A binder for this site on Brevibacillus rubrerythrin has to grip a helical surface of mixed chemistry. Leucine, isoleucine, valine and tryptophan lie among acidic and basic side chains, so the binder must cover nonpolar patches without stranding nearby charges away from water. The binder here is a nanobody, and every structure and effect on binding is inferred by computation, not observed.

The target sequence is: MYGYPVNYVHWPLPVQDGGRRRAVDTTDRSLAAEILQAVHREERAGNFYTRLAELAPTENVKVLITIIKDERLKHLQNFSQLYSRLTGREPQLLREPVPAPESFQRGVELAIRDELEAVDSYRDIVERATDPRIRRAFQRAAEDEQRHSTWYANILLSQGSS

The starting nanobody is: DVQLVESGGGLVQPGGSLRLSCAASESGIRDHTMAWYRQGPGEQRELVAVIGSSGLAAYADSVKGRFTISRDNAKNMVYLLMSNLRPEDTAVYYCNRNTGDPWGQGTQVTVSS

Structure prediction before any mutation:
């Protein structure tokens, strides 16, 4: 975990809304579990993109995939901090190797699918979260993942062109 | 939301150079991937260059070797140095921080003899 504090988490804000108190109580445990799943998704994606970058047909494509991987790593760090804030515990990372794809083209197709699944998952978290720090982090991540899917799609199309 | 203001466009001859600037109005760009896009008449907006927060940069095939994207986080600036310009580079150029930010007005680049 990169570990330095950012401004969006430096003050406590009491929530004094009777109706919202019930909603917050209902979601705390399941939201923590979903954030942990997001941590693991970002970890797996980073490991997979390391393998995918090794198969890239050009240095330029390798760099683009590396930029995407670095953004997934930032999500991993941000989600880990949110998980720790909610639970008082550090998330346990899987640290498992991820198989290389059968081909670069297949790897990009899998990446597009994972990026779009992440968009949907993170939007669901935004809809359920009441803490503005959680909402901001997952909204930003969903936007990043949508952009990543577009960039991967462009890579795939350029590979099919002669 | 951050406002991004593009500048530096103009009319140049083929083979010429221009340096585009993108100024962020409020918050820093330090933690963001920044990109330049362009849109020619009747075309979809296309990615031209991207620079990650670490400074790694990637380019569209059509501009690689001729364009250089750079960033100055302290000044909240992103640049696109365009060299050896061609008529097909004619477009409105936009910078963007992520897909949720509103697009700016852009800056027109016209390459014509």
């Amino acid at each position: 975990m990169y570990g330095y504090p950012v401004n969006y988490v430096h003050w406590p804000l009491p929530v004094q809304d009777g109706g919202r108190r019930r909603a917050v109580d209902t979601t705390d445990r399941s939201l923590a579990a979903e954030i942990l799943q997001a941590v693991h998704r970002e970890e797996r994606a980073g490991n997979f993109y390391t393998r995918l970058a090794e198969l890239a047909p050009t240095e330029n494509v390798k760099v683009l995939i590396t930029i995407i991987k670095d953004e997934r790593l930032k999500h991993l760090q941000n989600f880990s901090q949110l998980y720790s804030r909610l639970t008082g515990r550090e998330p346990q990372l899987l640290r498992e190797p991820v198989p290389a794809p059968e081909s670069f083209q297949r790897g990009v197709e899998l990446a597009i699918r994972d990026e779009l699944e992440a968009v949907d998952s993170y939007r669901d978290i935004v809809e359920r979260a009441t803490d503005p720090r959680i909402r901001r982090a997952f909204q930003r991540a969903a936007e990043d993942e949508q952009r990543h899917s577009t960039w991967y799609a462009n890579i795939l199309l350029s590979q099919g062109s002669s | 939301d951050v406002q991004l203001v593009e500048s530096g466009g103009g009319l140049v001859q083929p083979g010429g150079s221009l340096r585009l600037s993108c100024a962020a109005s409020e918050s820093g760009i330090r933690d963001h991937t920044m990109a330049w896009y362009r849109q020619g008449p009747g075309e979809q907006r296309e990615l031209v260059a991207v620079i990650g927060s670490s400074g790694l940069a990637a380019y569209a095939d059509s501009v690689k070797g001729r364009f250089t994207i750079s960033r100055d986080n302290a000044k909240n600036m992103v640049y696109l140095l365009m060299s050896n310009l061609r008529p097909e580079d004619t477009a409105v150029y936009y910078c963007n921080r992520n897909t949720g930010d509103p697009w700016g007005q852009g800056t027109q680049v016209t390459v014509s003899s």

Residues are numbered sequentially along each chain, not by an antibody scheme. Each candidate alters the current lead, meaning the best design so far, and is compared with it. All substitutions are in the nanobody.

The first candidate combines H32Y and T33Y in CDR1 with S53W in CDR2. H32 lies against and hydrogen-bonds to target R140, T33 hydrogen-bonds to target E71, and S53 grazes target K74. Predicted affinity decreases sharply, and no reliable binding pose emerges. The added bulk or the loss of polar contacts could be responsible, but the substitutions cannot be judged separately. The starting design stays in place.

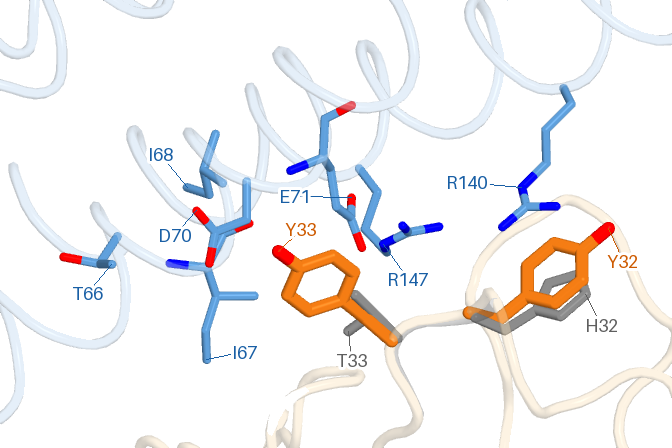
T33Y and H32Y are laid onto the starting pose near target E71 and R140, with old side chains gray, new ones orange and target residues blue. Here and below, any dashes link polar atoms that lie close in one sampled model; the discussion ignores those that don't recur across predictions.

Next come D31S in CDR1 and L56M and Y59N in CDR2. The backbone of D31 hydrogen-bonds to target K74 and R140, L56 rests on target T66 and I67, and the backbone of Y59 bonds to target N60. This candidate is dropped, as predicted affinity decreases. M56 keeps the leucine's contacts, but S31 and N59 only brush target K74 and N60. Nanobody A58 gains contact with target N60 while framework K64 loses it. The missing backbone bonds are a plausible cause, and they suggest that changing side chains can shift the main chain too.

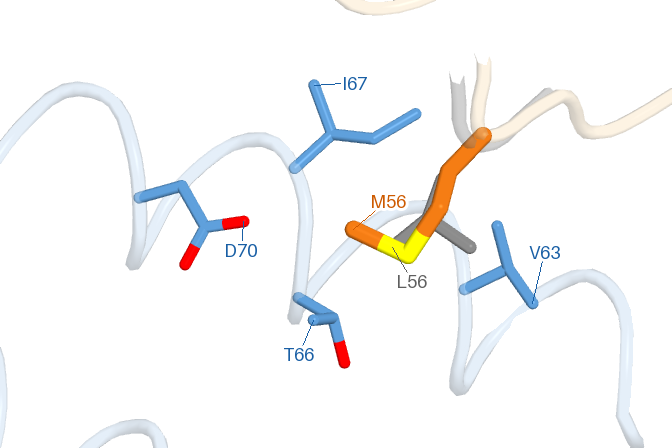
L56M is shown beside target V63, T66, I67 and D70.

A58G removes a CDR2 methyl group that sits against target L64. The result is a large decrease in predicted affinity. G58 makes only faint contact with target V63. Glycine probably leaves the nonpolar patch uncovered, and it may also loosen the backbone.

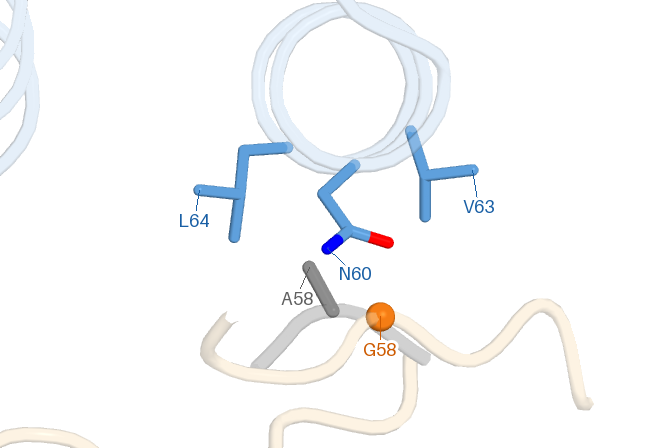
A58G is shown with target N60, V63 and L64.

L56W puts an indole where leucine meets target T66 and I67. Predicted affinity again decreases steeply, and the candidate cannot be placed on the target with confidence. The fused rings may be too broad for this spot, although there are no dependable contacts to confirm it.

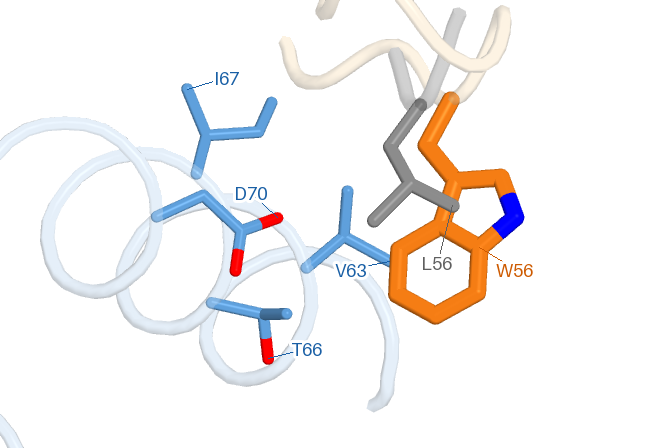
L56W is shown near target V63, T66, I67 and D70.

S53F replaces the CDR2 serine that just reaches target K74. Predicted affinity increases, and this candidate becomes the current lead. F53 lies across target D70, E71 and K74, while nanobody D31 gives up its backbone bond to that lysine. Charged side chains have nonpolar stems, and the phenyl ring probably covers these while leaving the tips in water.

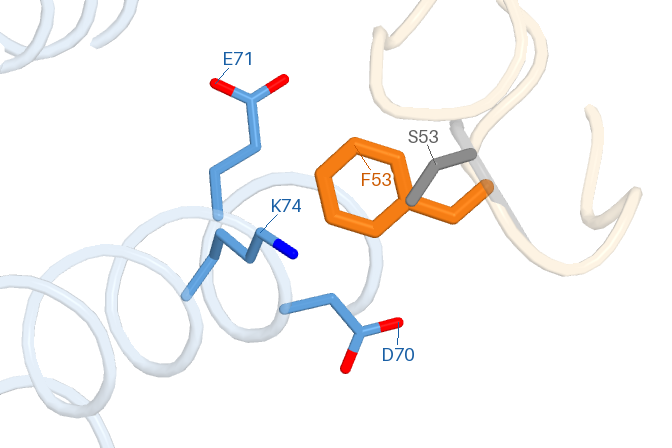
S53F is shown with target D70, E71 and K74.

In this lead, A58 touches target V63 and L64, and A58E gives it a longer, acidic side chain. A large decrease in predicted affinity follows, with no trustworthy pose, so alanine stays. A carboxylate pressed against valine and leucine would likely shed water without finding a compensating partner.

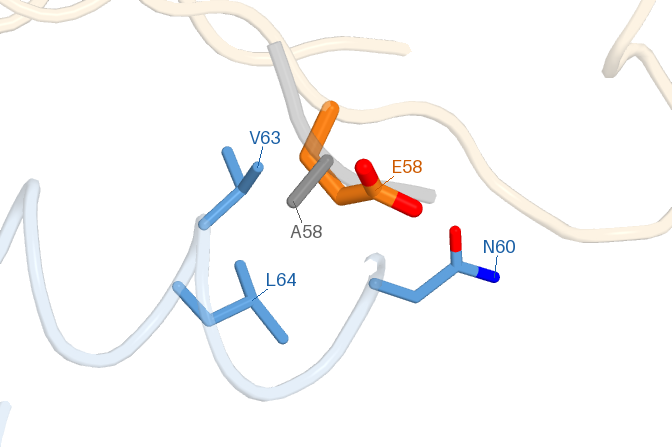
A58E is shown near target N60, V63 and L64.

N98S shortens a CDR3 residue that has only glancing contact with target D144 and R147 in the current lead. With serine here, predicted affinity increases, and the substitution is carried forward alongside S53F. S98 hydrogen-bonds to target E143. Nanobody N96 and the backbone of T33 gain bonds to target R147, and T33 settles against target E71, although H32 loses its bond to target R140. The smaller side chain seems to let both loops seat better around R147.

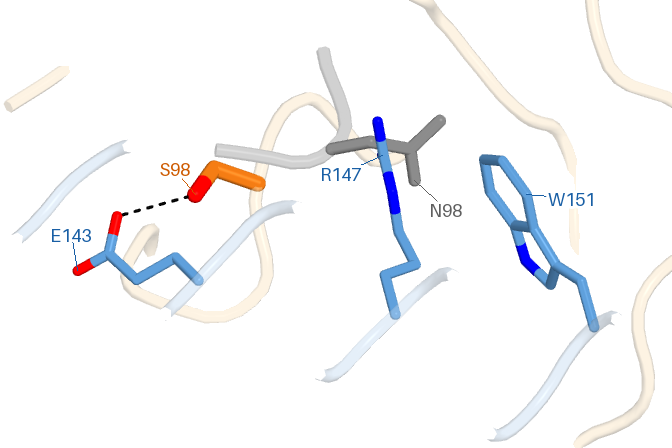
N98S is shown with target E143, R147 and W151.

Another candidate joins A58Q with R97I and G100S in CDR3. A58 contacts target L64, the backbone of R97 bonds to target R147, and G100 skims target E143. Predicted affinity decreases greatly, and the lead is unchanged. Q58 spreads over target N60, V63 and L64, but neither I97 nor S100 holds a steady contact. Nanobody T33 and N96 lose their bonds to target R147, and T33 no longer presses against target E71. Disruption around R147 is a likely explanation, though no single substitution can be blamed.

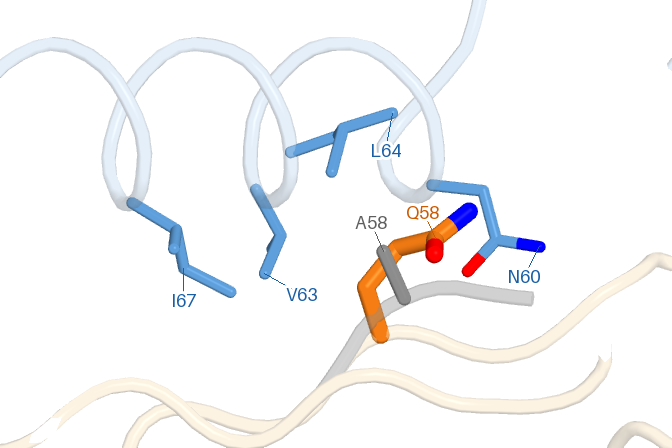
A58Q is shown with target N60, V63, L64 and I67.

H32Y, L56Y and A58Y introduce tyrosines together. H32 leans on target R140, L56 on target T66 and I67, and A58 on target L64. The combination increases predicted affinity, and all three join the current lead. Y32 and Y56 keep their predecessors' partners, while Y58 reaches target N60 as well as L64. Flat rings may cover more surface while their hydroxyls stay compatible with polar surroundings, but the gain belongs to the set. H32Y was also in the first candidate, so a poor combination does not rule out its members.

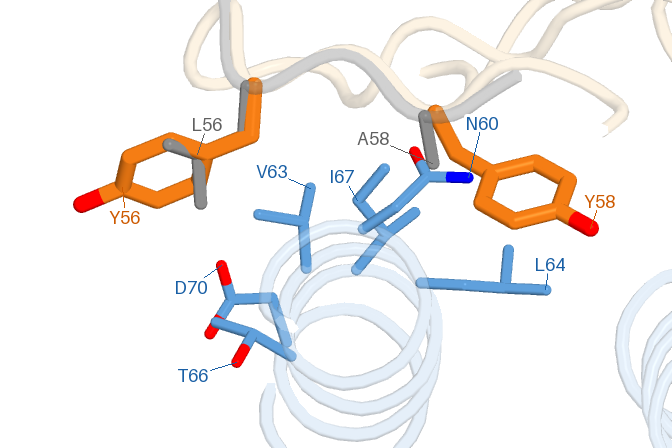
A58Y and L56Y are shown with target N60, V63, L64, T66, I67 and D70.

The next candidate carries Y58T, R97Y and G100R. Y58 covers target N60 and L64, R97 has its backbone bond to target R147, and G100 lightly touches target E143. Predicted affinity decreases by a wide margin, and none is kept. T58 bonds to the backbone of target N60 and contacts V63 and L64, but Y97 hardly reaches target R147. R100 lies against target E143 yet brings its positive charge close to target R123. The bonds from nanobody T33 and N96 to target R147 disappear, as does that from S98 to target E143. Charge repulsion and a disturbed CDR3 may both contribute.

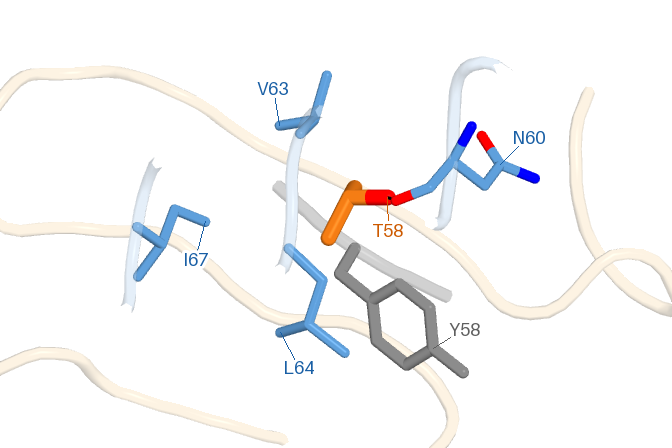
Y58T is shown with target N60, V63, L64 and I67.

G52L adds a branched side chain to a CDR2 glycine that grazes target I67. Predicted affinity decreases sharply, and the pose becomes too uncertain to interpret. There may be no room for leucine, or the loop may need a backbone shape that glycine adopts more easily. Glycine is retained.

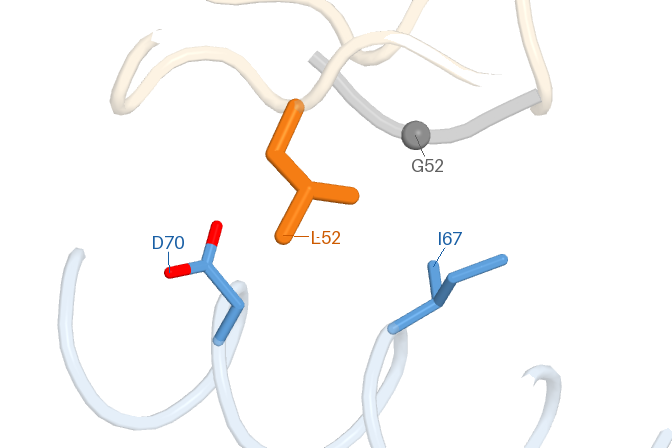
G52L is shown near target I67 and D70.

T99S removes a methyl group from a CDR3 threonine that hydrogen-bonds to the backbone of target E143 and nestles against target Q146 and R147. Predicted affinity is essentially unchanged, and the lead keeps threonine. S99 preserves the bond and the Q146 contact but no longer rests on R147, suggesting that the hydroxyl matters more than the methyl.

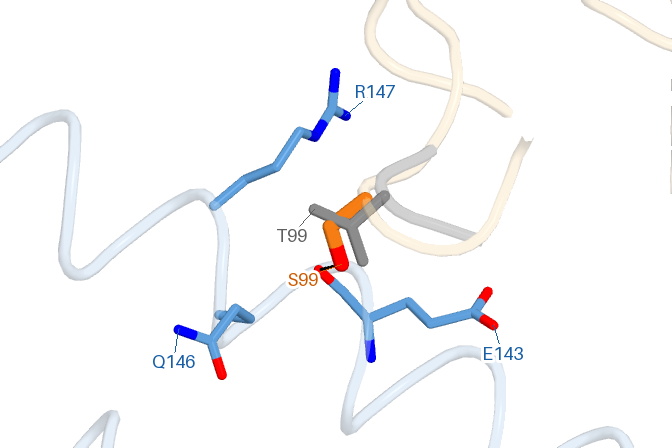
T99S is shown with target E143, Q146 and R147.

T99R places a long, positive side chain at the same position, where threonine meets target E143, Q146 and R147. Here the decrease in predicted affinity is large. R99 loses the hydrogen bond and only skims E143 and R147. Despite the nearby glutamate, arginine probably fits poorly where a short side chain reaches the target's backbone.

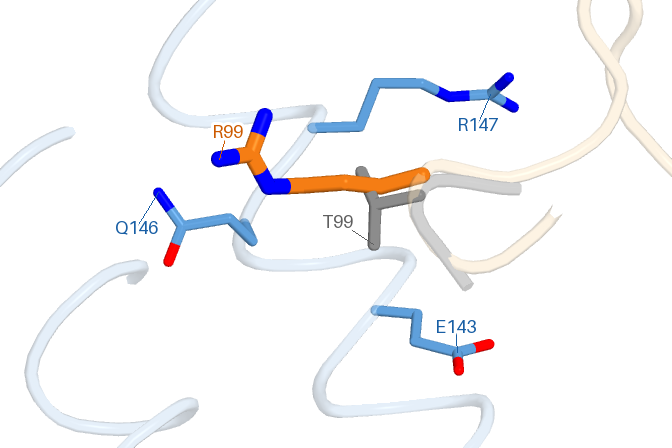
T99R is shown with target E143, Q146 and R147.

Y59T changes the CDR2 residue whose backbone bonds to target N60. Predicted affinity holds about level, so tyrosine stays. T59 makes the same bond, which evidently does not require a ring. The earlier candidate containing Y59N lost this bond, however, so not every replacement can be assumed neutral.

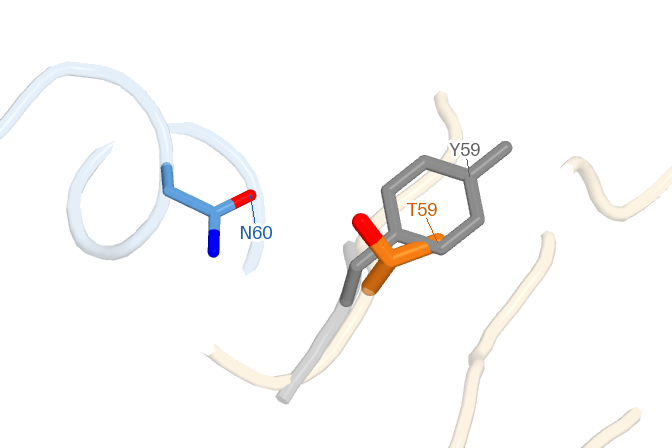
Y59T is shown beside target N60.

T99Y offers a hydroxyl on a ring in place of the threonine that bonds to the backbone of target E143 and contacts Q146 and R147. Predicted affinity decreases, and the substitution is not adopted. Y99 loses the bond and makes only marginal contact with E143 and R147. Nanobody D31 also slips off target K74, and T33 loses both its close fit against target E71 and its bond to target R147. The hydroxyl is probably held too far out, and the ring's bulk may displace CDR1.

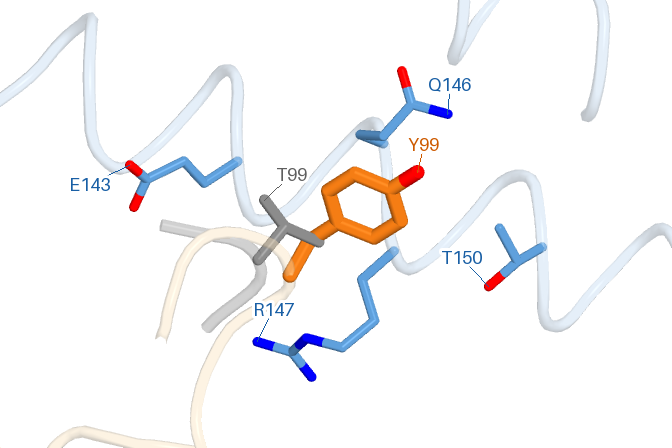
T99Y is shown with target E143, Q146, R147 and T150.

The best design overall carries H32Y, S53F, L56Y, A58Y and N98S. Its predicted affinity is far higher than that of the starting nanobody, and its interface is modelled with confidence.

Its sequence is: DVQLVESGGGLVQPGGSLRLSCAASESGIRDYTMAWYRQGPGEQRELVAVIGFSGYAYYADSVKGRFTISRDNAKNMVYLLMSNLRPEDTAVYYCNRSTGDPWGQGTQVTVSS

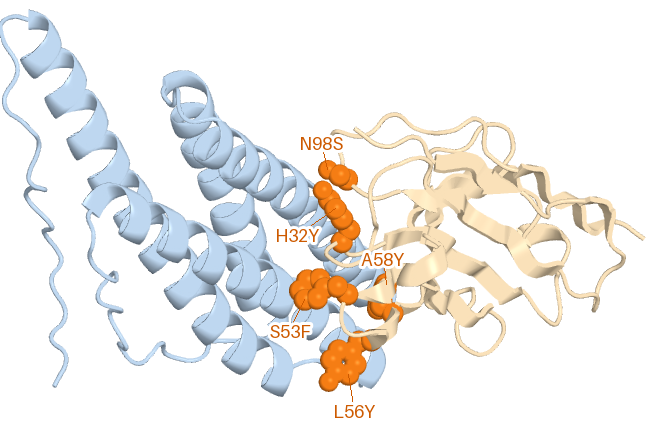
The final complex is shown with the target pale blue, the nanobody pale orange and the side chains that differ from the start as orange spheres.

The predictions favor aromatic cover over the target's helical surface. Phenylalanine at nanobody position 53 spans target D70, E71 and K74. Tyrosines at 32, 56 and 58, supported only as a group, cover target R140, the T66 and I67 patch, and N60 and L64, respectively. The modelled interface also includes contacts that were never varied, with nanobody Y37, L47 and V50 gathered around target W151.

Around target E143 and R147, the predictions favor small hydroxyl side chains, with serine at nanobody position 98 and threonine or serine at 99. They also favor designs that preserve the bonds from nanobody T33, N96 and R97 to target R147, from T33 to target E71, and from the backbone at 59 to target N60, along with the salt bridge between nanobody D31 and target K74. They disfavor leucine at nanobody position 52, tryptophan at 56, glycine or glutamate at 58, and arginine or tyrosine at 99. Changing 97 and 100 together also fares poorly, though it was only tried alongside a change at 58.